Mutating a nanobody against Arabidopsis phenylalanine–tRNA ligase

The surface this nanobody covers combines a largely nonpolar patch of strands, a loop rich in aromatic rings, and further loops bearing polar and charged side chains. It belongs to the chloroplastic/mitochondrial phenylalanine–tRNA ligase of Arabidopsis thaliana.

Target sequence: AVDIGGVAIARNDVVREDDPTNNVPDSIFSKLGMQLHRRDKHPIGILKNAIYDYFDSNYSNKFEKFEDLSPIVTTKQNFDDVLVPADHVSRSLNDTYYVDSQTVLRCHTSAHQAELLRKGHSRFLVTGDVYRRDSIDSTHYPVFHQMEGFCVFSPEDWNGSGKDSTLYAAEDLKKCLEGLARHLFGSVEMRWVDTYFPFTNPSFELEIYFKEDWLEVLGCGVTEQVILKQSGLENNVAWAFGLGLERLAMVLFDIPDIRFFWSSDERFTSQFGKGELGVKFKPYSKYPPCYKDISFWISDLFTENNFCEVVRGIAGDLVEEVKLIDQFTNKKKGLTSHCYRIVFRSMERSLTDEEVNDLQSKVRDEVQKKLNVELR

Starting nanobody sequence: QVQLVESGGALVQPGGSLRLSCAASGFRFSDYAMLWYRQAPGKEREWVAVISYSGDSTSYEDSVKGRFTISRDDARNTVYLQMNSLKPEDTAVYYCAAMHIEGYVTDDHWGQGTQVTVSS

Backbone model:
């Protein structure tokens, strides 16, 4: 069992092998309750605390902090309440971990937004683990951490400013987030990029200039009025922002692979013992990779995410990358073959040829069994 | 290789009409919402229109509502912007974008732009 928010969560509450509506594997369940963001001497926790320090210093502790909300939410919370379109790919079993037809592991921290607003919270930060089925490489992992901030304004806040409510909120948002970016990154060149999110209008991304390129730091915008109306706040405006903690931590701490965040190796964990920003991670060694290719004729059950789930289920953090390297369609038969390269590399030690061969053999067996592909 | 290629930009008189096209390749078109943006000289890029993954939902920036129509043809991997009742204020480089949006994290692709000039 895993304790989140004072509630014990048993394996059978989340993993239901006999239920075709459930696609949560044990490898994902094992991440529930690890809560890297709540560890003061972990890069994710250090970053969260640095963001809290900014808000505490600049907003007189008026932002409430929620970091222990359950990642098990309803489809209404995760999709409908935040205006995710009915045709959005995230609603599919291919992209989202479903506990049952109405219950998911949250894909984003905005799943708690409507609930918190209905409970009367108007200025808050939500931090937590989020879950998405995904590909495998050094920057993609099916569990990562987000922080969201939300701020509601009343008419007395913008009256007398000479601005309409939307402009007032957008300007307040940009001022707040520029300050946050300076707090985290120091003196860097910044720019705002217009973008689209279904739950905000206008929507923006904040980018910073880093290593001769513009890097996305966060997304944000003025909350869609229908969301506020649904929570009884029709006379209000609000802004929201969201950021991925791993992306920022990788930049801030020079962490080269997202898998390091999940390491219990003391050579990793000991480098963050002071609990402060400013540490640059020193890799202990770069271990050699082993490349293995697998080819098969794909089936109706095949998706790349399903394949990557099989690989993660067998190899865990010993897999660094899964990449499609060739694709061929036999037009006469109507069959398509994919060839994937799997890069096996431990972040902590060298792998033997025997270990890699065993992993590859298990992958070949399991992909046939679960995805009904024909190996070539 | 991912590509978005806009076409159809032209010089047109006020009140005229123009249809922009954006051909996509190198990614699964049906997994992306498709958008049009525009950027006038000396101004920031601004959002113009969006069409959902299936084409069932569209949204428009206020100044173009009723004049512009976004559509998509998934069989041809192409998104269109029909622009009617054009005004000098619509003069800009128009950019096509494809966005896969999950919360505040996006995977996006951008075209090179096509010039639209509305001048008497």

All structures and outcomes here are computed, and none has been confirmed by experiment. Residues are numbered sequentially along each chain, without an antibody numbering scheme. Each trial mutates the reference, meaning the best design so far, and is compared with it.

1. Would dropping Val50→Tyr from the panel mean missing a better binder? Result: no, predicted binding is about the same. In CDR2, valine rests against the target's Tyr196, and tyrosine does likewise. The larger ring finds no additional partner, which may be why it brings no benefit. The starting design remains the reference.

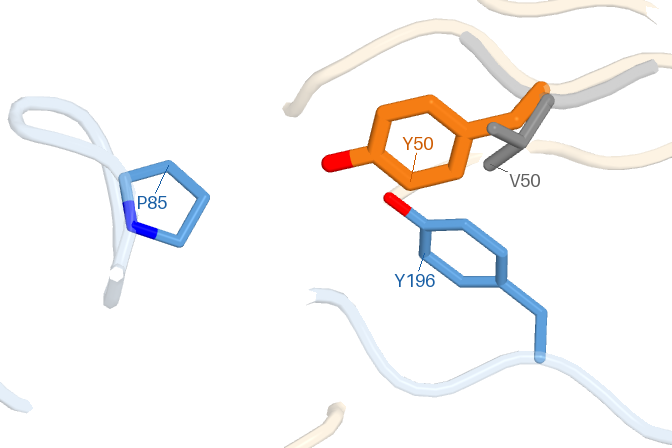
Val50→Tyr, with the old side chain in gray, the new one in orange, and target residues Pro85 and Tyr196 in blue. The close-ups each come from a single predicted structure, whose polar contacts are dashed; a bond that most other predictions lack is treated as absent in the text.

2. Does Met99→Val do anything to binding at all? Result: not really, it is predicted to be neutral. This CDR3 methionine only grazes the target's Thr195 and Tyr196, and the shorter valine makes no lasting contact. Methionine seems to contribute little that could be lost. The reference is unchanged.

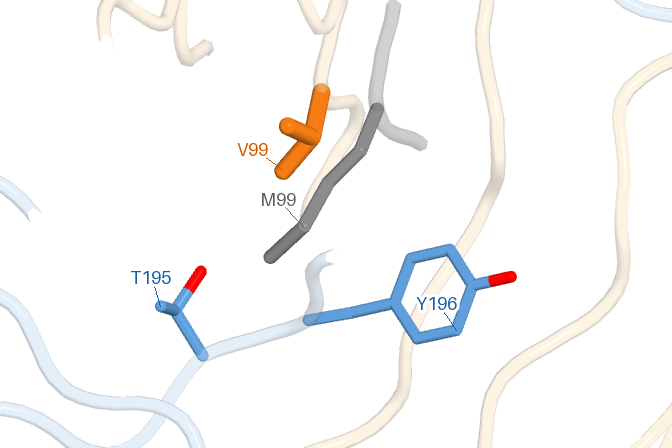
Met99→Val, with target residues Thr195 and Tyr196.

3. Is complex formation favoured or disfavoured by Met99→Arg? Result: favoured, in the prediction. Where methionine brushes the surface, arginine forms a hydrogen bond to the target's Thr195 and a salt bridge with its Glu205. A long, positive side chain appears to suit this acidic spot. The pose also shifts: the binder's Trp47 settles against target Val193 and Asp194, while its Leu35 and Tyr37 lose contacts, so the gain may not be purely local. This design becomes the reference.

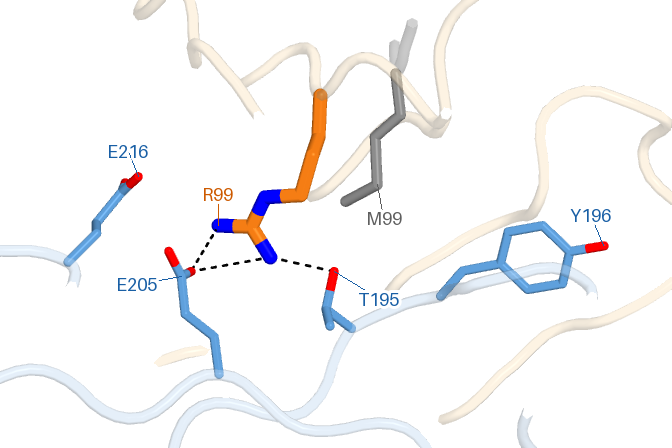
Met99→Arg, with target residues Thr195, Tyr196, Glu205 and Glu216.

4. Does Thr106→Gln make the binder stick better to the target? Result: no, modelled binding stays roughly where it was. In the reference, this CDR3 residue hydrogen-bonds through its backbone to the target's Arg247, and glutamine preserves that bond. A main-chain contact can survive a change of side chain, which probably explains the tolerance. Thr106 stays.

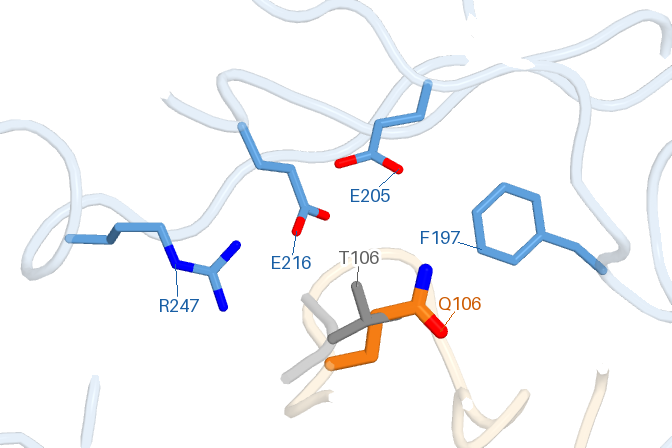
Thr106→Gln, with target residues Phe197, Glu205, Glu216 and Arg247.

5. Tighter or looser binding after Tyr104→Phe? Result: neither, according to the prediction. Either CDR3 ring lies against the target's Phe197, Phe199, Gly219, Cys220, Ala240, Phe241 and Gly242. With the hydroxyl gone, the pose shifts and the ring trades target Glu148 for Thr200. The ring itself seems to be what this mostly nonpolar patch needs. The reference keeps Tyr104.

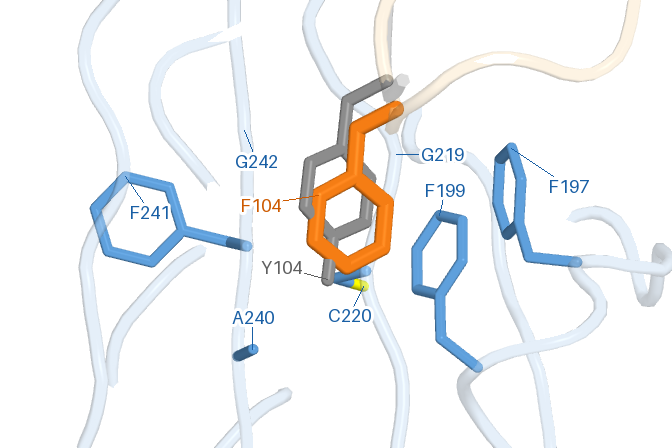
Tyr104→Phe, with target residues Phe197, Phe199, Gly219, Cys220 and Ala240 to Gly242.

6. Is the Arg99→Asp variant going to bind the target worse? Result: yes, it is predicted to bind far worse. Arginine bonds to the target's Thr195 and Glu205, whereas the aspartate variant cannot be placed reliably, so its contacts are unknown. Losing the salt bridge and bringing a negative charge toward Glu205 is a plausible cause, and fits the uncharged methionine and valine also trailing arginine. Arg99 is retained.

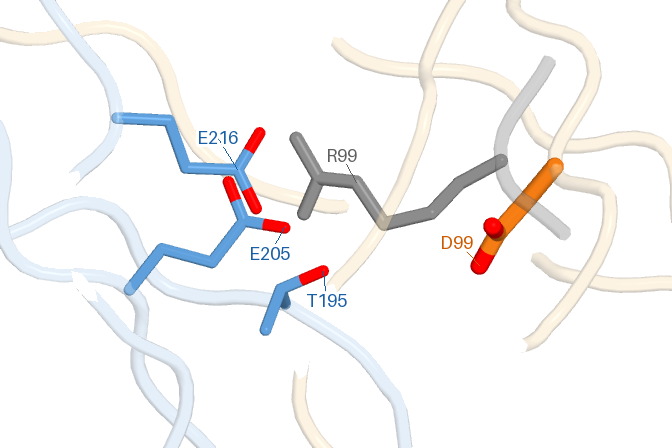
Arg99→Asp, with target residues Thr195, Glu205 and Glu216.

7. Would leaving His100→Tyr off the panel mean missing a better binder? Result: yes, its predicted binding is far better. Histidine at this CDR3 position has no consistent partner. Tyrosine leans on the target's Val89 and Ser90 and hydrogen-bonds to its Asp95, so the longer, hydroxyl-tipped side chain apparently puts an idle position to work. Elsewhere, binder Tyr53 gains a hydrogen bond to target His88, and binder Asp107 loses one to target His140. Tyr100 joins Arg99 in the reference.

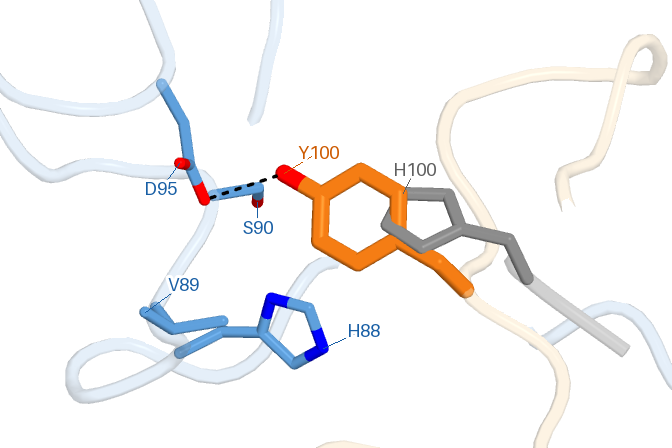
His100→Tyr, with target residues His88, Val89, Ser90 and Asp95.

8. Does Asp107→Gln have any effect on binding? Result: not really, computed binding is about equal. The CDR3 aspartate sits near the target's Asp134, another negative charge, and glutamine replaces that pairing with a hydrogen bond. This looks helpful, but the binder's framework residues Glu44 and Arg45 lose contacts with target Trp214 and Arg191, respectively, and the effects may cancel. The mutation is not carried forward.

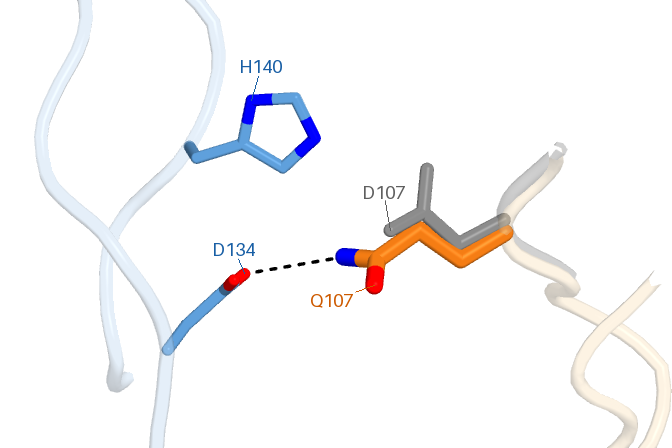
Asp107→Gln, with target residues Asp134 and His140.

9. Does Asp31→Trp favour or disfavour the complex? Result: it is predicted to disfavour it strongly. Although close to the target's negative Asp87, this CDR1 aspartate nestles against target His88 and Val89, with hydrogen bonds to both. Tryptophan still touches Val89 and bonds to the backbone of Asp87, but both original bonds go, as does the salt bridge from binder Arg28 to Asp87. The bulky ring probably disrupts a closely fitted polar network. Asp31 stays.

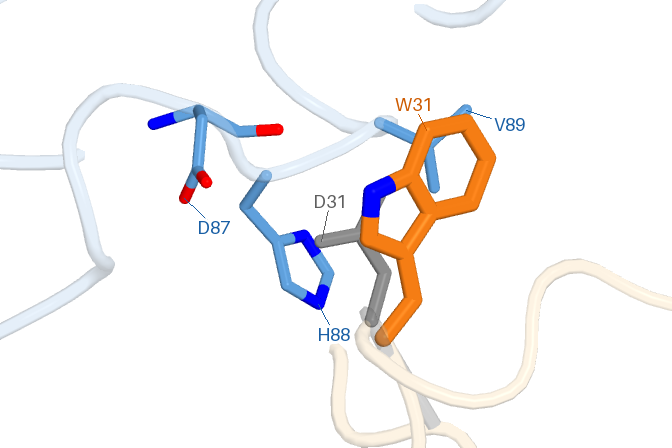
Asp31→Trp, with target residues Asp87, His88 and Val89.

10. Does Asp107→Glu help the binder hold the target? Result: yes, predicted binding improves slightly. Glutamate keeps the charge but is one carbon longer; it no longer sits close to the target's Asp134 and hydrogen-bonds to target His140. Since glutamine also removes the like-charge pairing without benefit, reaching His140 is the likelier source of this small gain. Glu107 enters the reference.

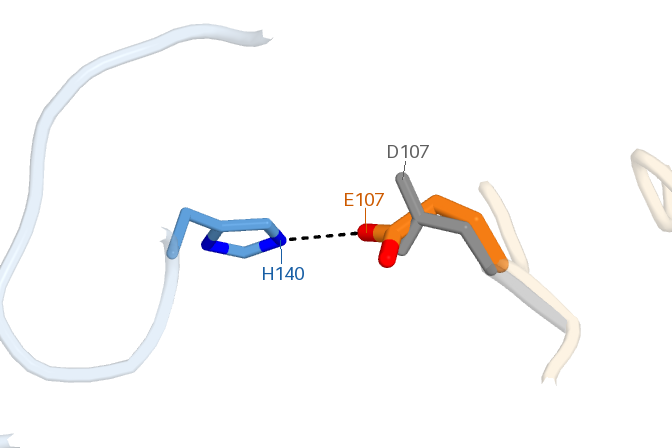
Asp107→Glu, with target residue His140.

11. Is binding tighter or looser after Val50→Asn? Result: looser, as modelled. In the current reference, valine lies against the target's Thr195. Asparagine keeps that contact and adds a hydrogen bond to the backbone of target Asp194, but binder Ser59 loses its own hold on Asp194. The new bond may not repay that loss and the cost of taking an amide out of water, a cost the largely nonpolar tyrosine tried earlier might avoid. Val50 remains.

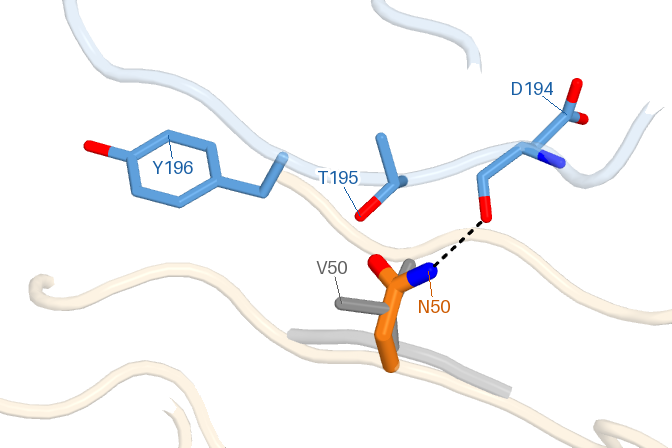
Val50→Asn, with target residues Asp194, Thr195 and Tyr196.

12. Will the Gly103→Pro variant bind the target worse? Result: yes, far worse in the prediction. This CDR3 glycine only skims the target's His108, Phe197 and Phe199. Proline presses on target His108, Ser110 and Phe199 and makes a backbone hydrogen bond to Gln146, yet binder Tyr53 loses its grip on target His88. Proline restricts the backbone and may force a loop shape that unsettles the wider interface, despite the added local contact. Gly103 is kept.

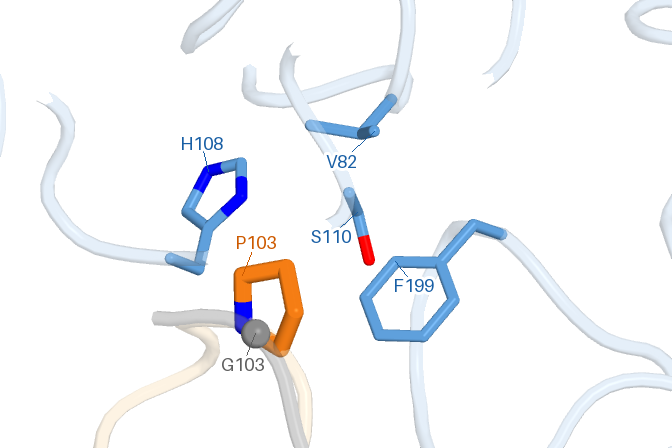
Gly103→Pro, with target residues Val82, His108, Ser110 and Phe199.

13. Would dropping Tyr53→Arg mean overlooking a better binder? Result: no, predicted binding declines sharply. The CDR2 tyrosine fits against the target's Pro85, His88 and Tyr196 and hydrogen-bonds to His88. With arginine these contacts vanish, the pose shifts, and the new side chain lies near the target's likewise positive Arg132. Binder Arg28 also parts from target Asp87. The ring probably helps anchor the pose, and the reference retains it.

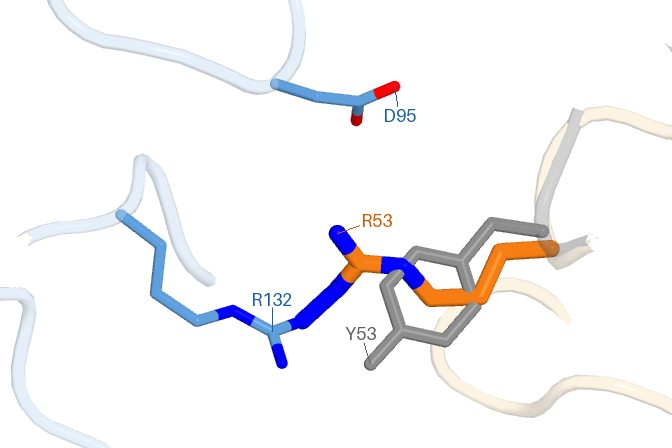
Tyr53→Arg, with the old binder laid onto the new pose, and target residues Asp95 and Arg132.

14. Does Tyr53→His change binding at all? Result: yes, it is predicted to weaken it greatly. Histidine touches and hydrogen-bonds to the target's Tyr196 but lacks tyrosine's contacts with target Pro85 and His88. Both replacements at this position lose those partners, which suggests that the side chain must span the two target loops and that a smaller ring falls short. Tyr53 stays.

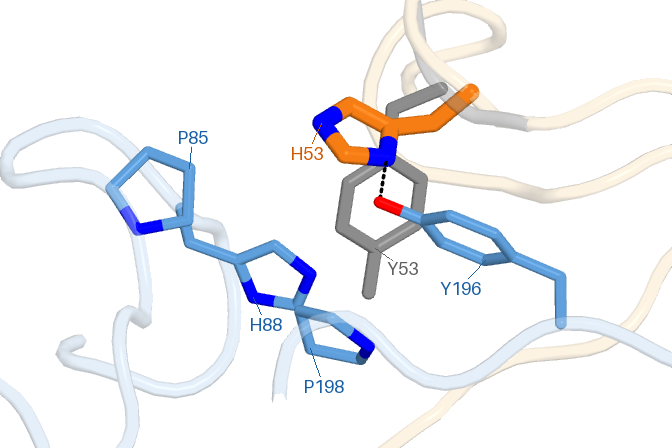
Tyr53→His, with target residues Pro85, His88, Tyr196 and Pro198.

The best design overall carries Met99→Arg/His100→Tyr/Asp107→Glu. It is predicted to bind far better than the start, and its interface is modelled with confidence.

Final sequence: QVQLVESGGALVQPGGSLRLSCAASGFRFSDYAMLWYRQAPGKEREWVAVISYSGDSTSYEDSVKGRFTISRDDARNTVYLQMNSLKPEDTAVYYCAARYIEGYVTEDHWGQGTQVTVSS

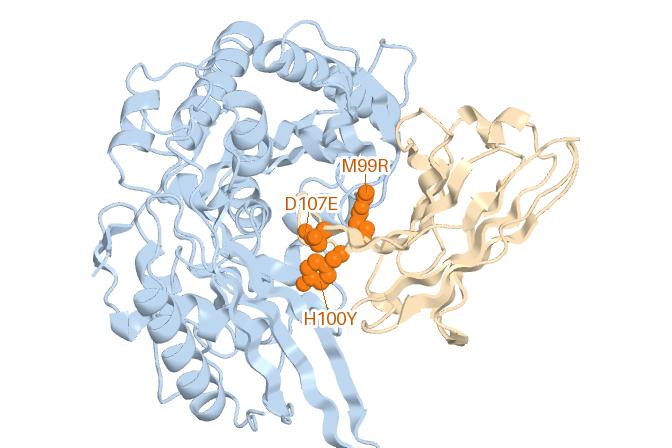
The whole final complex, with the target in pale blue, the binder in pale orange, and side chains that differ from the start as orange spheres.

What does this target want from a binder? The predictions favour a CDR3 with a long positive side chain at 99 for target Glu205, a tyrosine at 100 for target Val89, Ser90 and Asp95, and an aromatic ring at 104 on the nonpolar patch around target Phe197 and Phe199. Glutamate at 107 adds a little, apparently through target His140. Outside CDR3, they favour keeping binder Tyr53 and Asp31 against the stretch around target His88. Binder position 106 accepts threonine or glutamine, and valine suffices at 50. The choices to avoid are aspartate at 99, proline in place of Gly103, tryptophan at 31, asparagine at 50, and arginine or histidine at 53.